Designing a small helical binder for a Pseudoalteromonas repeat protein

The target is a tetratricopeptide repeat-containing protein from Pseudoalteromonas, or possibly one domain of it. Its site is mostly helical, with one stretch running from Lys199 to Thr211 and another from Ser235 to Glu249, and it mixes hydrophobic, polar and charged side chains.

Target sequence: MGPKMLLSSLGVMLTTLMSPAELFAALNELKELNKRSPHQAISYYQNIVSQIPSSPSTGSMELHLAGMEAAIRTDRPKLINTALNIASQYDWVASTTHGEFNIFVPMAIYHRRTGDYSYAEYLNKCALNWAKSEQQLSKVVSNLSVIYRYTEQHSKAIELLKEQLEVVSKKSVKAGLYNNLGNFYQLQNRYVEAKSVYKKAFLIHSMNNNTFLSSSVGLNLLKTMITTSNWSDFSRFMPAVSKFVEQSEHPDFIAYLYWQNLIVSVKHQGKTLLPEQVNTLKKSMPLLNATEVSPSITEFVNLLAHSELSKAWQATINSSPKPVKEKTIKRISVSLPCAKTSKP

Starting design, a 91-residue minibinder: MSLKKVVQQMILKILAAFLVLNDESDAETVKEVERLLDEYYEAIVNGDDPEPTYRKLRRFVKKNFPGVIEEFEKFIKKLKKVVEKYKKEEE

Predicted complex (target, then binder):
Amino acid sequence: MGPKMLLSSLGVMLTTLMSPAELFAALNELKELNKRSPHQAISYYQNIVSQIPSSPSTGSMELHLAGMEAAIRTDRPKLINTALNIASQYDWVASTTHGEFNIFVPMAIYHRRTGDYSYAEYLNKCALNWAKSEQQLSKVVSNLSVIYRYTEQHSKAIELLKEQLEVVSKKSVKAGLYNNLGNFYQLQNRYVEAKSVYKKAFLIHSMNNNTFLSSSVGLNLLKTMITTSNWSDFSRFMPAVSKFVEQSEHPDFIAYLYWQNLIVSVKHQGKTLLPEQVNTLKKSMPLLNATEVSPSITEFVNLLAHSELSKAWQATINSSPKPVKEKTIKRISVSLPCAKTSKP
Amino acid sequence: MSLKKVVQQMILKILAAFLVLNDESDAETVKEVERLLDEYYEAIVNGDDPEPTYRKLRRFVKKNFPGVIEEFEKFIKKLKKVVEKYKKEEE
Repeated sequence: MGPKMLLSSLGVMLTTLMSPAELFAALNELKELNKRSPHQAISYYQNIVSQIPSSPSTGSMELHLAGMEAAIRTDRPKLINTALNIASQYDWVASTTHGEFNIFVPMAIYHRRTGDYSYAEYLNKCALNWAKSEQQLSKVVSNLSVIYRYTEQHSKAIELLKEQLEVVSKKSVKAGLYNNLGNFYQLQNRYVEAKSVYKKAFLIHSMNNNTFLSSSVGLNLLKTMITTSNWSDFSRFMPAVSKFVEQSEHPDFIAYLYWQNLIVSVKHQGKTLLPEQVNTLKKSMPLLNATEVSPSITEFVNLLAHSELSKAWQATINSSPKPVKEKTIKRISVSLPCAKTSKP
Repeated sequence: MSLKKVVQQMILKILAAFLVLNDESDAETVKEVERLLDEYYEAIVNGDDPEPTYRKLRRFVKKNFPGVIEEFEKFIKKLKKVVEKYKKEEE
């Protein structure tokens, strides 16, 4: 029961604007809610929006950006428009570092999620023009890679990734670009090139003690060797990749490597699957279906031609949530300049 | 983190570098490097003199992977420094 309740009983509701310290506290709370519960985040933003000062500051700008994120995650177009209209004003964009980038990126994500892939691509390219750090560049390239995979524009992805490799100096960012490049080379059946760039990523992650990424890229590398029946290279790399996978303790990686080793056992060594091996493979199917390696499992099931595994895998795929069909949604236009103006 | 785990991680780095930097070795030659690395690892963690196993490993690397010998010796110098630090802290 604060002074606010007493003032409201006088017949006038007064809204108290947040101080700079209160803006900082609200921003931290909203960011945490966005991580845990977007629905609570958007409710929190709606409850505080009238208390955000109408003049631009770093704190007030960042609050509207975080509110826009919550609105995007909860698919609230009217709230997206409200936050965007405030945040895209010139003095608001100028009130924070990376203002244009921080608008283009979330709006590109929104349009990708609603199926406007051409506009999502455009917005991501605008974000790329505004990127100032290699981490920002890596985020945008990752977002574009998703769009190019969904729209089967593999040559565009390869061109982009190669261009970015020429301008990036940070090894950790290069490793991510090499892995993405390998994924697209594989989609084009360019397995020699895929293997080469996966090796580069594998070395960088291994030297950085990144067990998770060493395992992920190492498994991509091993998969390429299975696809090309390069059993000698598989034998060379599998022991080291296996050690990374064991250290990761990641159930997805452990299960995927188990599949790979059994594929090699059957296809290279001519062995027959034991009943306990079949059961282990079946048990792993829901786990692996939820990951990006699901197409590889489809390939492995087809290679094994085992009726029980084929039936179980089909049942697993059929029980998955159907992809959201593309809907006709009105585009939410971003009026900001797509690139910085050139100097005279 | 234990001495065993740190040494295992550094040995795995060395093996990963061998695999990537020397595309022309066959799987049997790589398995021998891995075996020699494991012998070196065991000498370190068991408190045995690691120099005989290091010399055997270095000779094999120099003979079979001459293009990576400089990077190999760089990694071993780092490993020796880490092991010395951990042994001092246990005292």

All structures and binding effects described here come from computation, not from experiment. Each step mutates the best design so far, called the template, and is compared with it.

Is predicted binding tighter, looser or the same with L19V? Much tighter. On the binder's first helix, Leu19 lies against target Arg236 and Phe237. Valine keeps the Phe237 contact and the backbone hydrogen bond to Arg236, while binder Leu15 gains target Lys243, binder Val20 gains target Phe202, and binder Lys13 bonds to the backbone of target Met207. The shorter hydrophobic side chain probably lets the helix settle more closely. This variant becomes the template.

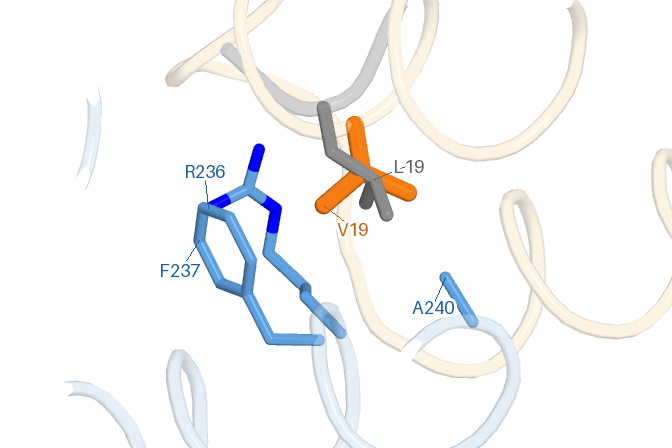
L19V beside target Arg236, Phe237 and Ala240, with the old side chain gray, the new one orange and target residues blue. Dashes in these pictures mark polar contacts in a single prediction; the text goes by what most predictions agree on, which may be fewer bonds.

Is the A17I variant predicted to be a poorer binder than the template? Yes, far poorer. Binder Ala17, on the first helix, only grazes target Leu203 and Met207. Isoleucine rests on Met207, but binder Ala16 leaves target Phe202, Ser25 loses its backbone bond to target Arg236, and Lys13 shifts its bond from target Met207 to Asn209. Among these particular neighbors, the added bulk may displace the helix. Ala17 stays.

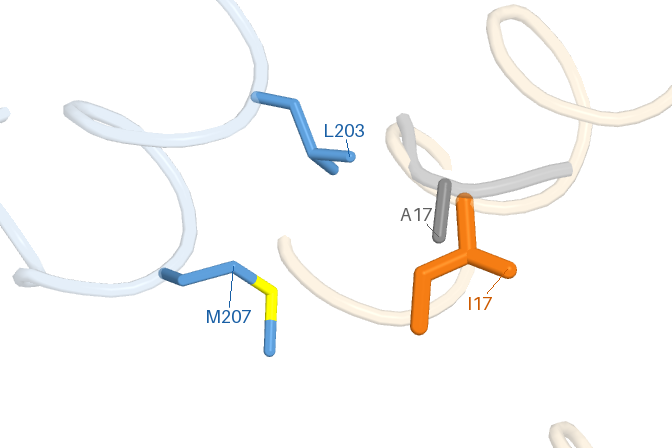
A17I with target Leu203 and Met207.

After D26F, how well is the binder expected to bind? Much less well than before. Binder Asp26 sits in the loop after the first helix and hardly reaches target Arg236. The phenylalanine variant has no reliably modelled binding position, so contacts cannot explain the drop. Aspartate may help shape the loop, and it is retained.

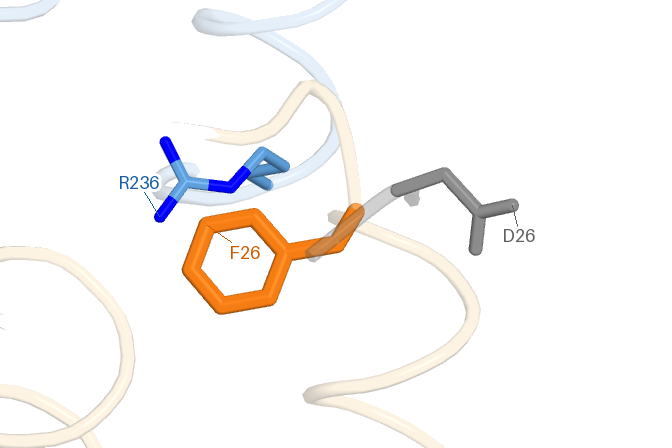
D26F near target Arg236, with the variant overlaid on the template's pose.

What is the computed verdict on V19R? Strongly detrimental. Binder Val19 rests on target Phe237, and with arginine there the complex can no longer be placed with confidence. A long, positive side chain is presumably a poor match for a snug hydrophobic spot beside target Arg236. The template keeps valine.

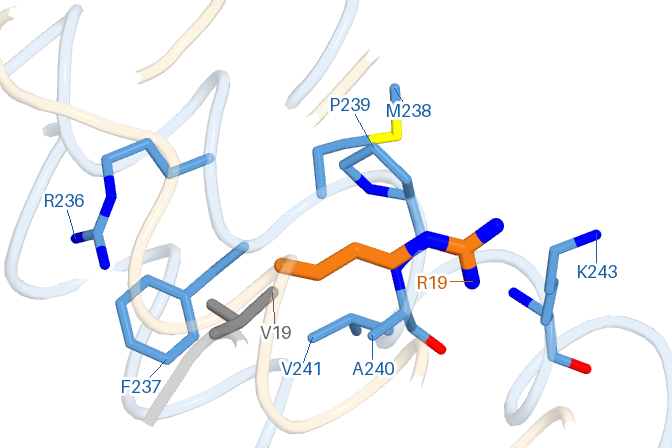
V19R overlaid on the template's pose, among target residues including Arg236, Phe237 and Ala240.

Does combining L12W, K13L and D26Q help, hurt or leave predicted binding unchanged? It hurts badly. In the template's first helix, Leu12 touches target Ala240, Lys243 and Phe244, and Lys13 bonds to the Met207 backbone, while loop residue Asp26 makes little contact. The variant yields no dependable complex. Tryptophan may crowd the interface and leucine lacks a hydrogen-bonding side chain, but the blame cannot be divided. All three mutations are dropped.

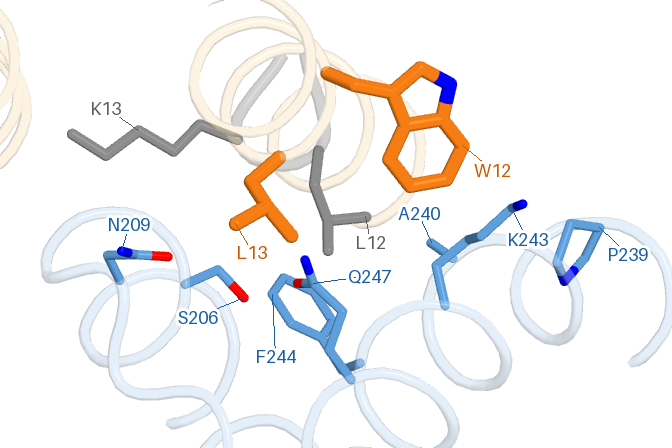
L12W and K13L near target Ser206, Asn209, Ala240, Lys243 and Phe244.

Do V19A, L21S and D23T together make modelled binding tighter, looser or the same? Looser. Binder Ala19 still touches target Phe237, and Ser21, replacing a leucine that brushed target Leu203, makes a backbone hydrogen bond to target Arg236. However, Thr23 in the loop gives up aspartate's salt bridge to target Lys199, and binder Val20 and Phe75 lose contact with target Lys199 and Met207, respectively. Alanine may be too small at position 19, though this step does not isolate it. The template is unchanged.

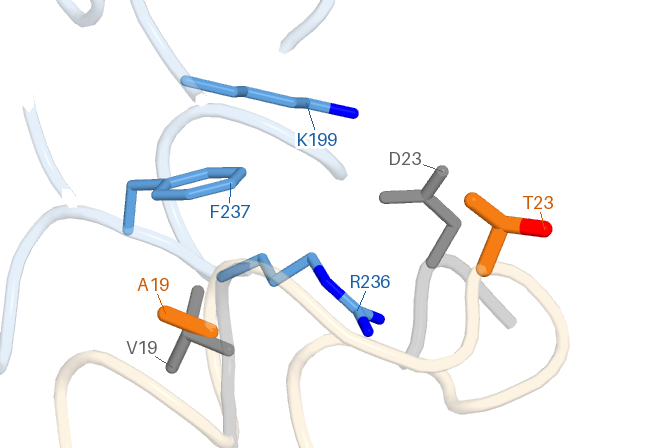
V19A and D23T with target Lys199, Arg236 and Phe237.

Is A16W expected to give a poorer binder? Yes, a much poorer one. Binder Ala16 points from the first helix directly at target Phe202, and the tryptophan variant finds no convincing place on the target. The likely reason is that this spot has room for a methyl group but not for a large double ring. Alanine stays.

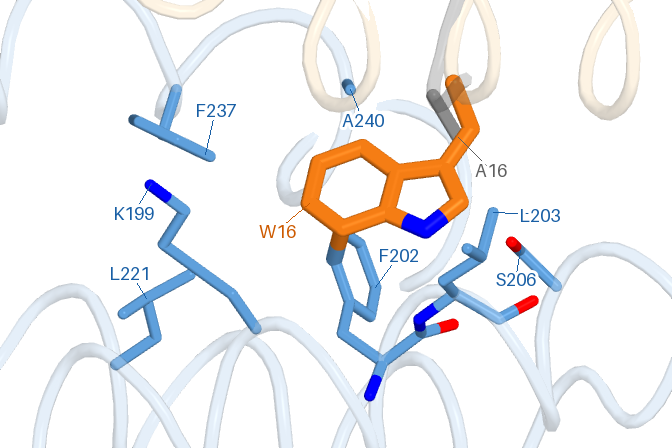
A16W among target residues including Phe202, Leu203, Phe237 and Ala240.

How well does the design bind in the prediction after N22L? Far less well. The backbone of binder Asn22, in the loop, hydrogen-bonds to target Arg236. With leucine that bond disappears, as do the bonds from binder Ser25 to the same arginine and the contact of binder Phe75 with target Met207. Because the bond at position 22 uses the backbone, asparagine probably matters by supporting the loop's shape. It is kept.

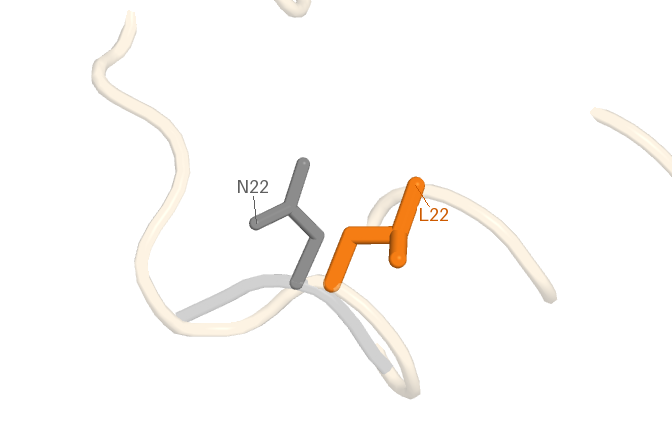
N22L, with no target residue close enough to be drawn.

What is the predicted verdict on L12A? Beneficial. Binder Ala12 gives up leucine's contact with target Ala240 but holds on to Lys243 and Phe244. Along the same helix, Gln8 gains a backbone hydrogen bond with target Gln247, Ile11 reaches target Lys243, and Ala16 reaches target Phe244, although Val20 leaves target Lys199. Removing bulk seems to bring this part of the helix closer. L12A joins L19V in the template.

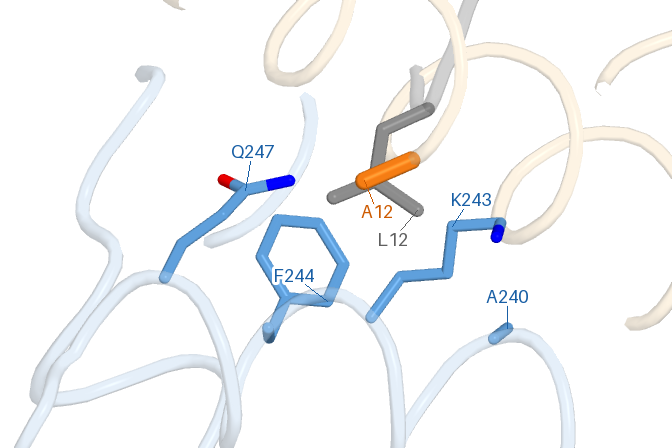
L12A with target Ala240, Lys243, Phe244 and Gln247.

Does the set A27Y, E34T and F75M help, hurt or prove neutral in the prediction? It is about neutral. On the binder's second helix, Tyr27 touches target Ser235 as alanine did, and Thr34 keeps target Pro239 but loses glutamate's salt bridge to Lys243. On the fourth helix, Met75 only skims target Met207, where phenylalanine sat firmly. New salt bridges, from binder Lys5 to target Glu249 and binder Asp23 to target Arg236, may offset the losses. The set is not adopted.

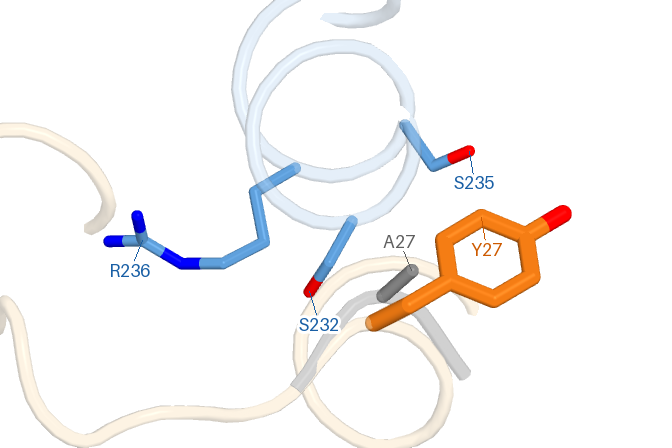
A27Y beside target Ser232, Ser235 and Arg236.

With A16L, L21V and E34Q, is computed binding tighter, looser or the same? Much looser. In the template, Ala16 meets target Phe202 and Phe244, Leu21 scarcely reaches target Leu203, and Glu34 pairs with target Lys243. No trustworthy complex emerges for the variant. Crowding at position 16 would agree with the A16W result, but the other mutations may contribute. None is carried forward.

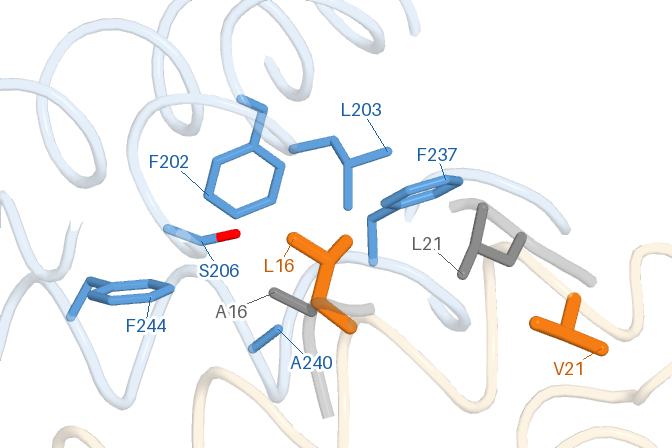
A16L and L21V near target Phe202, Leu203, Phe237 and Phe244.

Is the A12K variant a poorer binder in the prediction? Yes, by a wide margin. Binder Lys12 retains alanine's contacts with target Lys243 and Phe244 and adds hydrogen bonds to target Thr211 and Gln247. Yet binder Gln8 loses its bond to Gln247, Ile11 leaves Lys243, and Leu15 leaves target Pro239. The long side chain probably props the helix away and puts positive charge near Lys243. Ala12 remains.

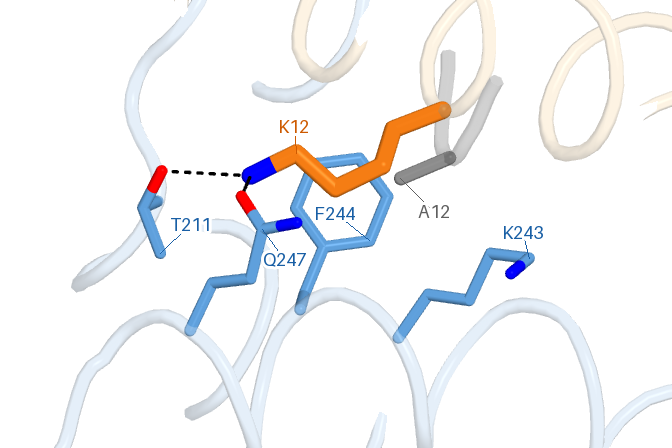
A12K with target Thr211, Lys243, Phe244 and Gln247.

After D23N, how well is this binder predicted to bind? About as well as before. The salt bridge between binder Asp23, in the loop, and target Lys199 becomes a hydrogen bond. A polar partner appears to be enough here, even without a charge. The template keeps aspartate.

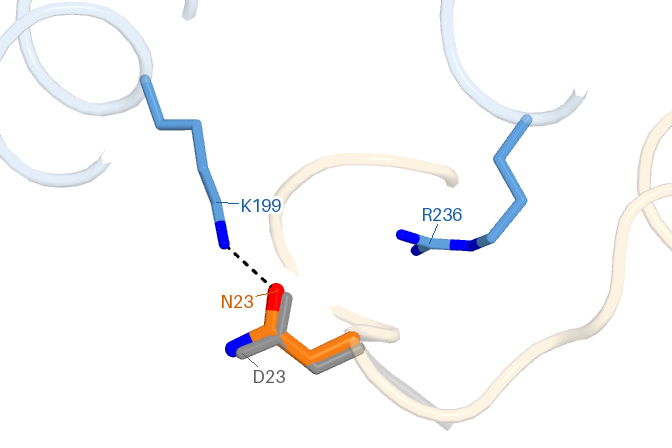
D23N with target Lys199 and Arg236.

What is the modelled verdict on M10L, K13S and A17I together? Beneficial. All three lie on the binder's first helix. Leu10 just brushes target Asn209, whereas methionine had no stable contact. Ser13 trades lysine's hold on target Met207 for hydrogen bonds to Asn209 and the Ser206 backbone. Ile17 now rests on both target Leu203 and Met207, and binder Gln9 bonds to target Thr211, while binder Glu34 leaves target Pro239.

A17I was harmful alone, when Leu12 and Lys13 were present. Smaller residues at those positions may now let it fit, although no single mutation can take the credit. All three enter the template.

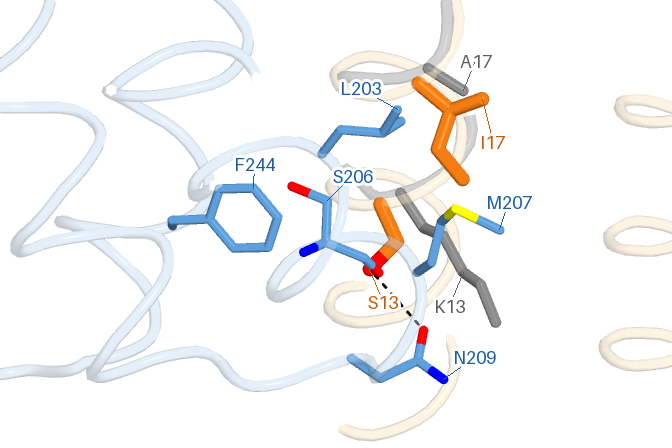
K13S and A17I with target Leu203, Ser206, Met207, Asn209 and Phe244.

Does S13L help, hurt or leave expected binding alone? It hurts greatly. Binder Leu13 lies against target Ser206 and Met207 but cannot make serine's hydrogen bonds. Binder Gln9 also loses its bond to target Thr211, and Gln8 and Phe75 lose packing against target Gln247 and Met207, respectively. This spot seems to favor a polar side chain, which also fits the earlier poor result for the set containing K13L. Serine stays.

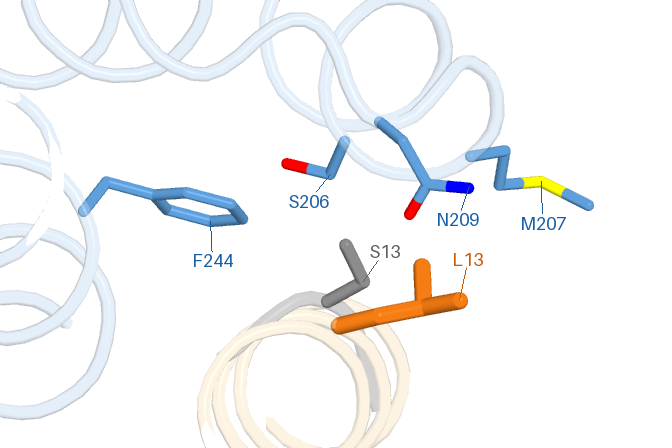
S13L with target Ser206, Met207, Asn209 and Phe244.

The best design overall carries M10L, L12A, K13S, A17I and L19V. It is predicted to bind far better than the starting design, with a confidently modelled interface.

Final design: MSLKKVVQQLIASILAIFVVLNDESDAETVKEVERLLDEYYEAIVNGDDPEPTYRKLRRFVKKNFPGVIEEFEKFIKKLKKVVEKYKKEEE

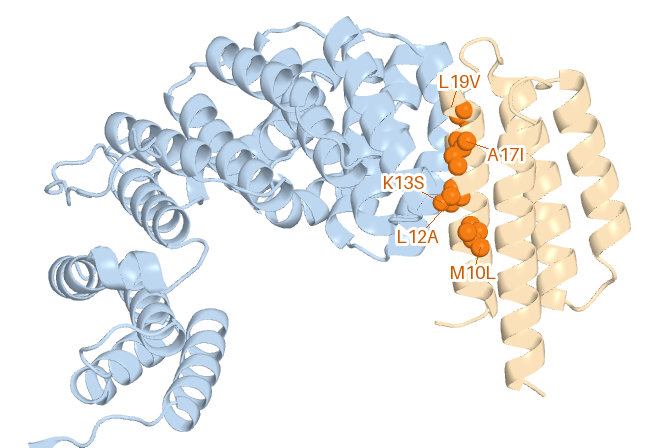
The final complex, with the target pale blue, the binder pale orange and side chains that differ from the start shown as orange spheres.

The predictions favor a binder whose first helix lies close against the target. That means alanine at binder positions 12 and 16, facing target Phe244 and Phe202, and a compact valine at 19 against target Phe237. Binder Leu15 and Val20 extend this hydrophobic face. Isoleucine at 17 covers target Leu203 and Met207, but is favored only alongside the other changes in that helix. Position 13 suits a small hydrogen-bonding residue such as serine, directed at target Ser206 and Asn209.

Beyond the helix, the predictions favor keeping the binder loop with Asn22, Ser25 and Asp26 beside target Arg236. Position 23 accepts aspartate or asparagine opposite target Lys199. Binder Lys5, Glu34 and Asp38 add salt bridges to target Glu249 and Lys243, though none is tested alone. The changes to avoid are bulky side chains at 12 and 16, long positive ones at 12 and 19, and large hydrophobic replacements at 13, 22 and 26.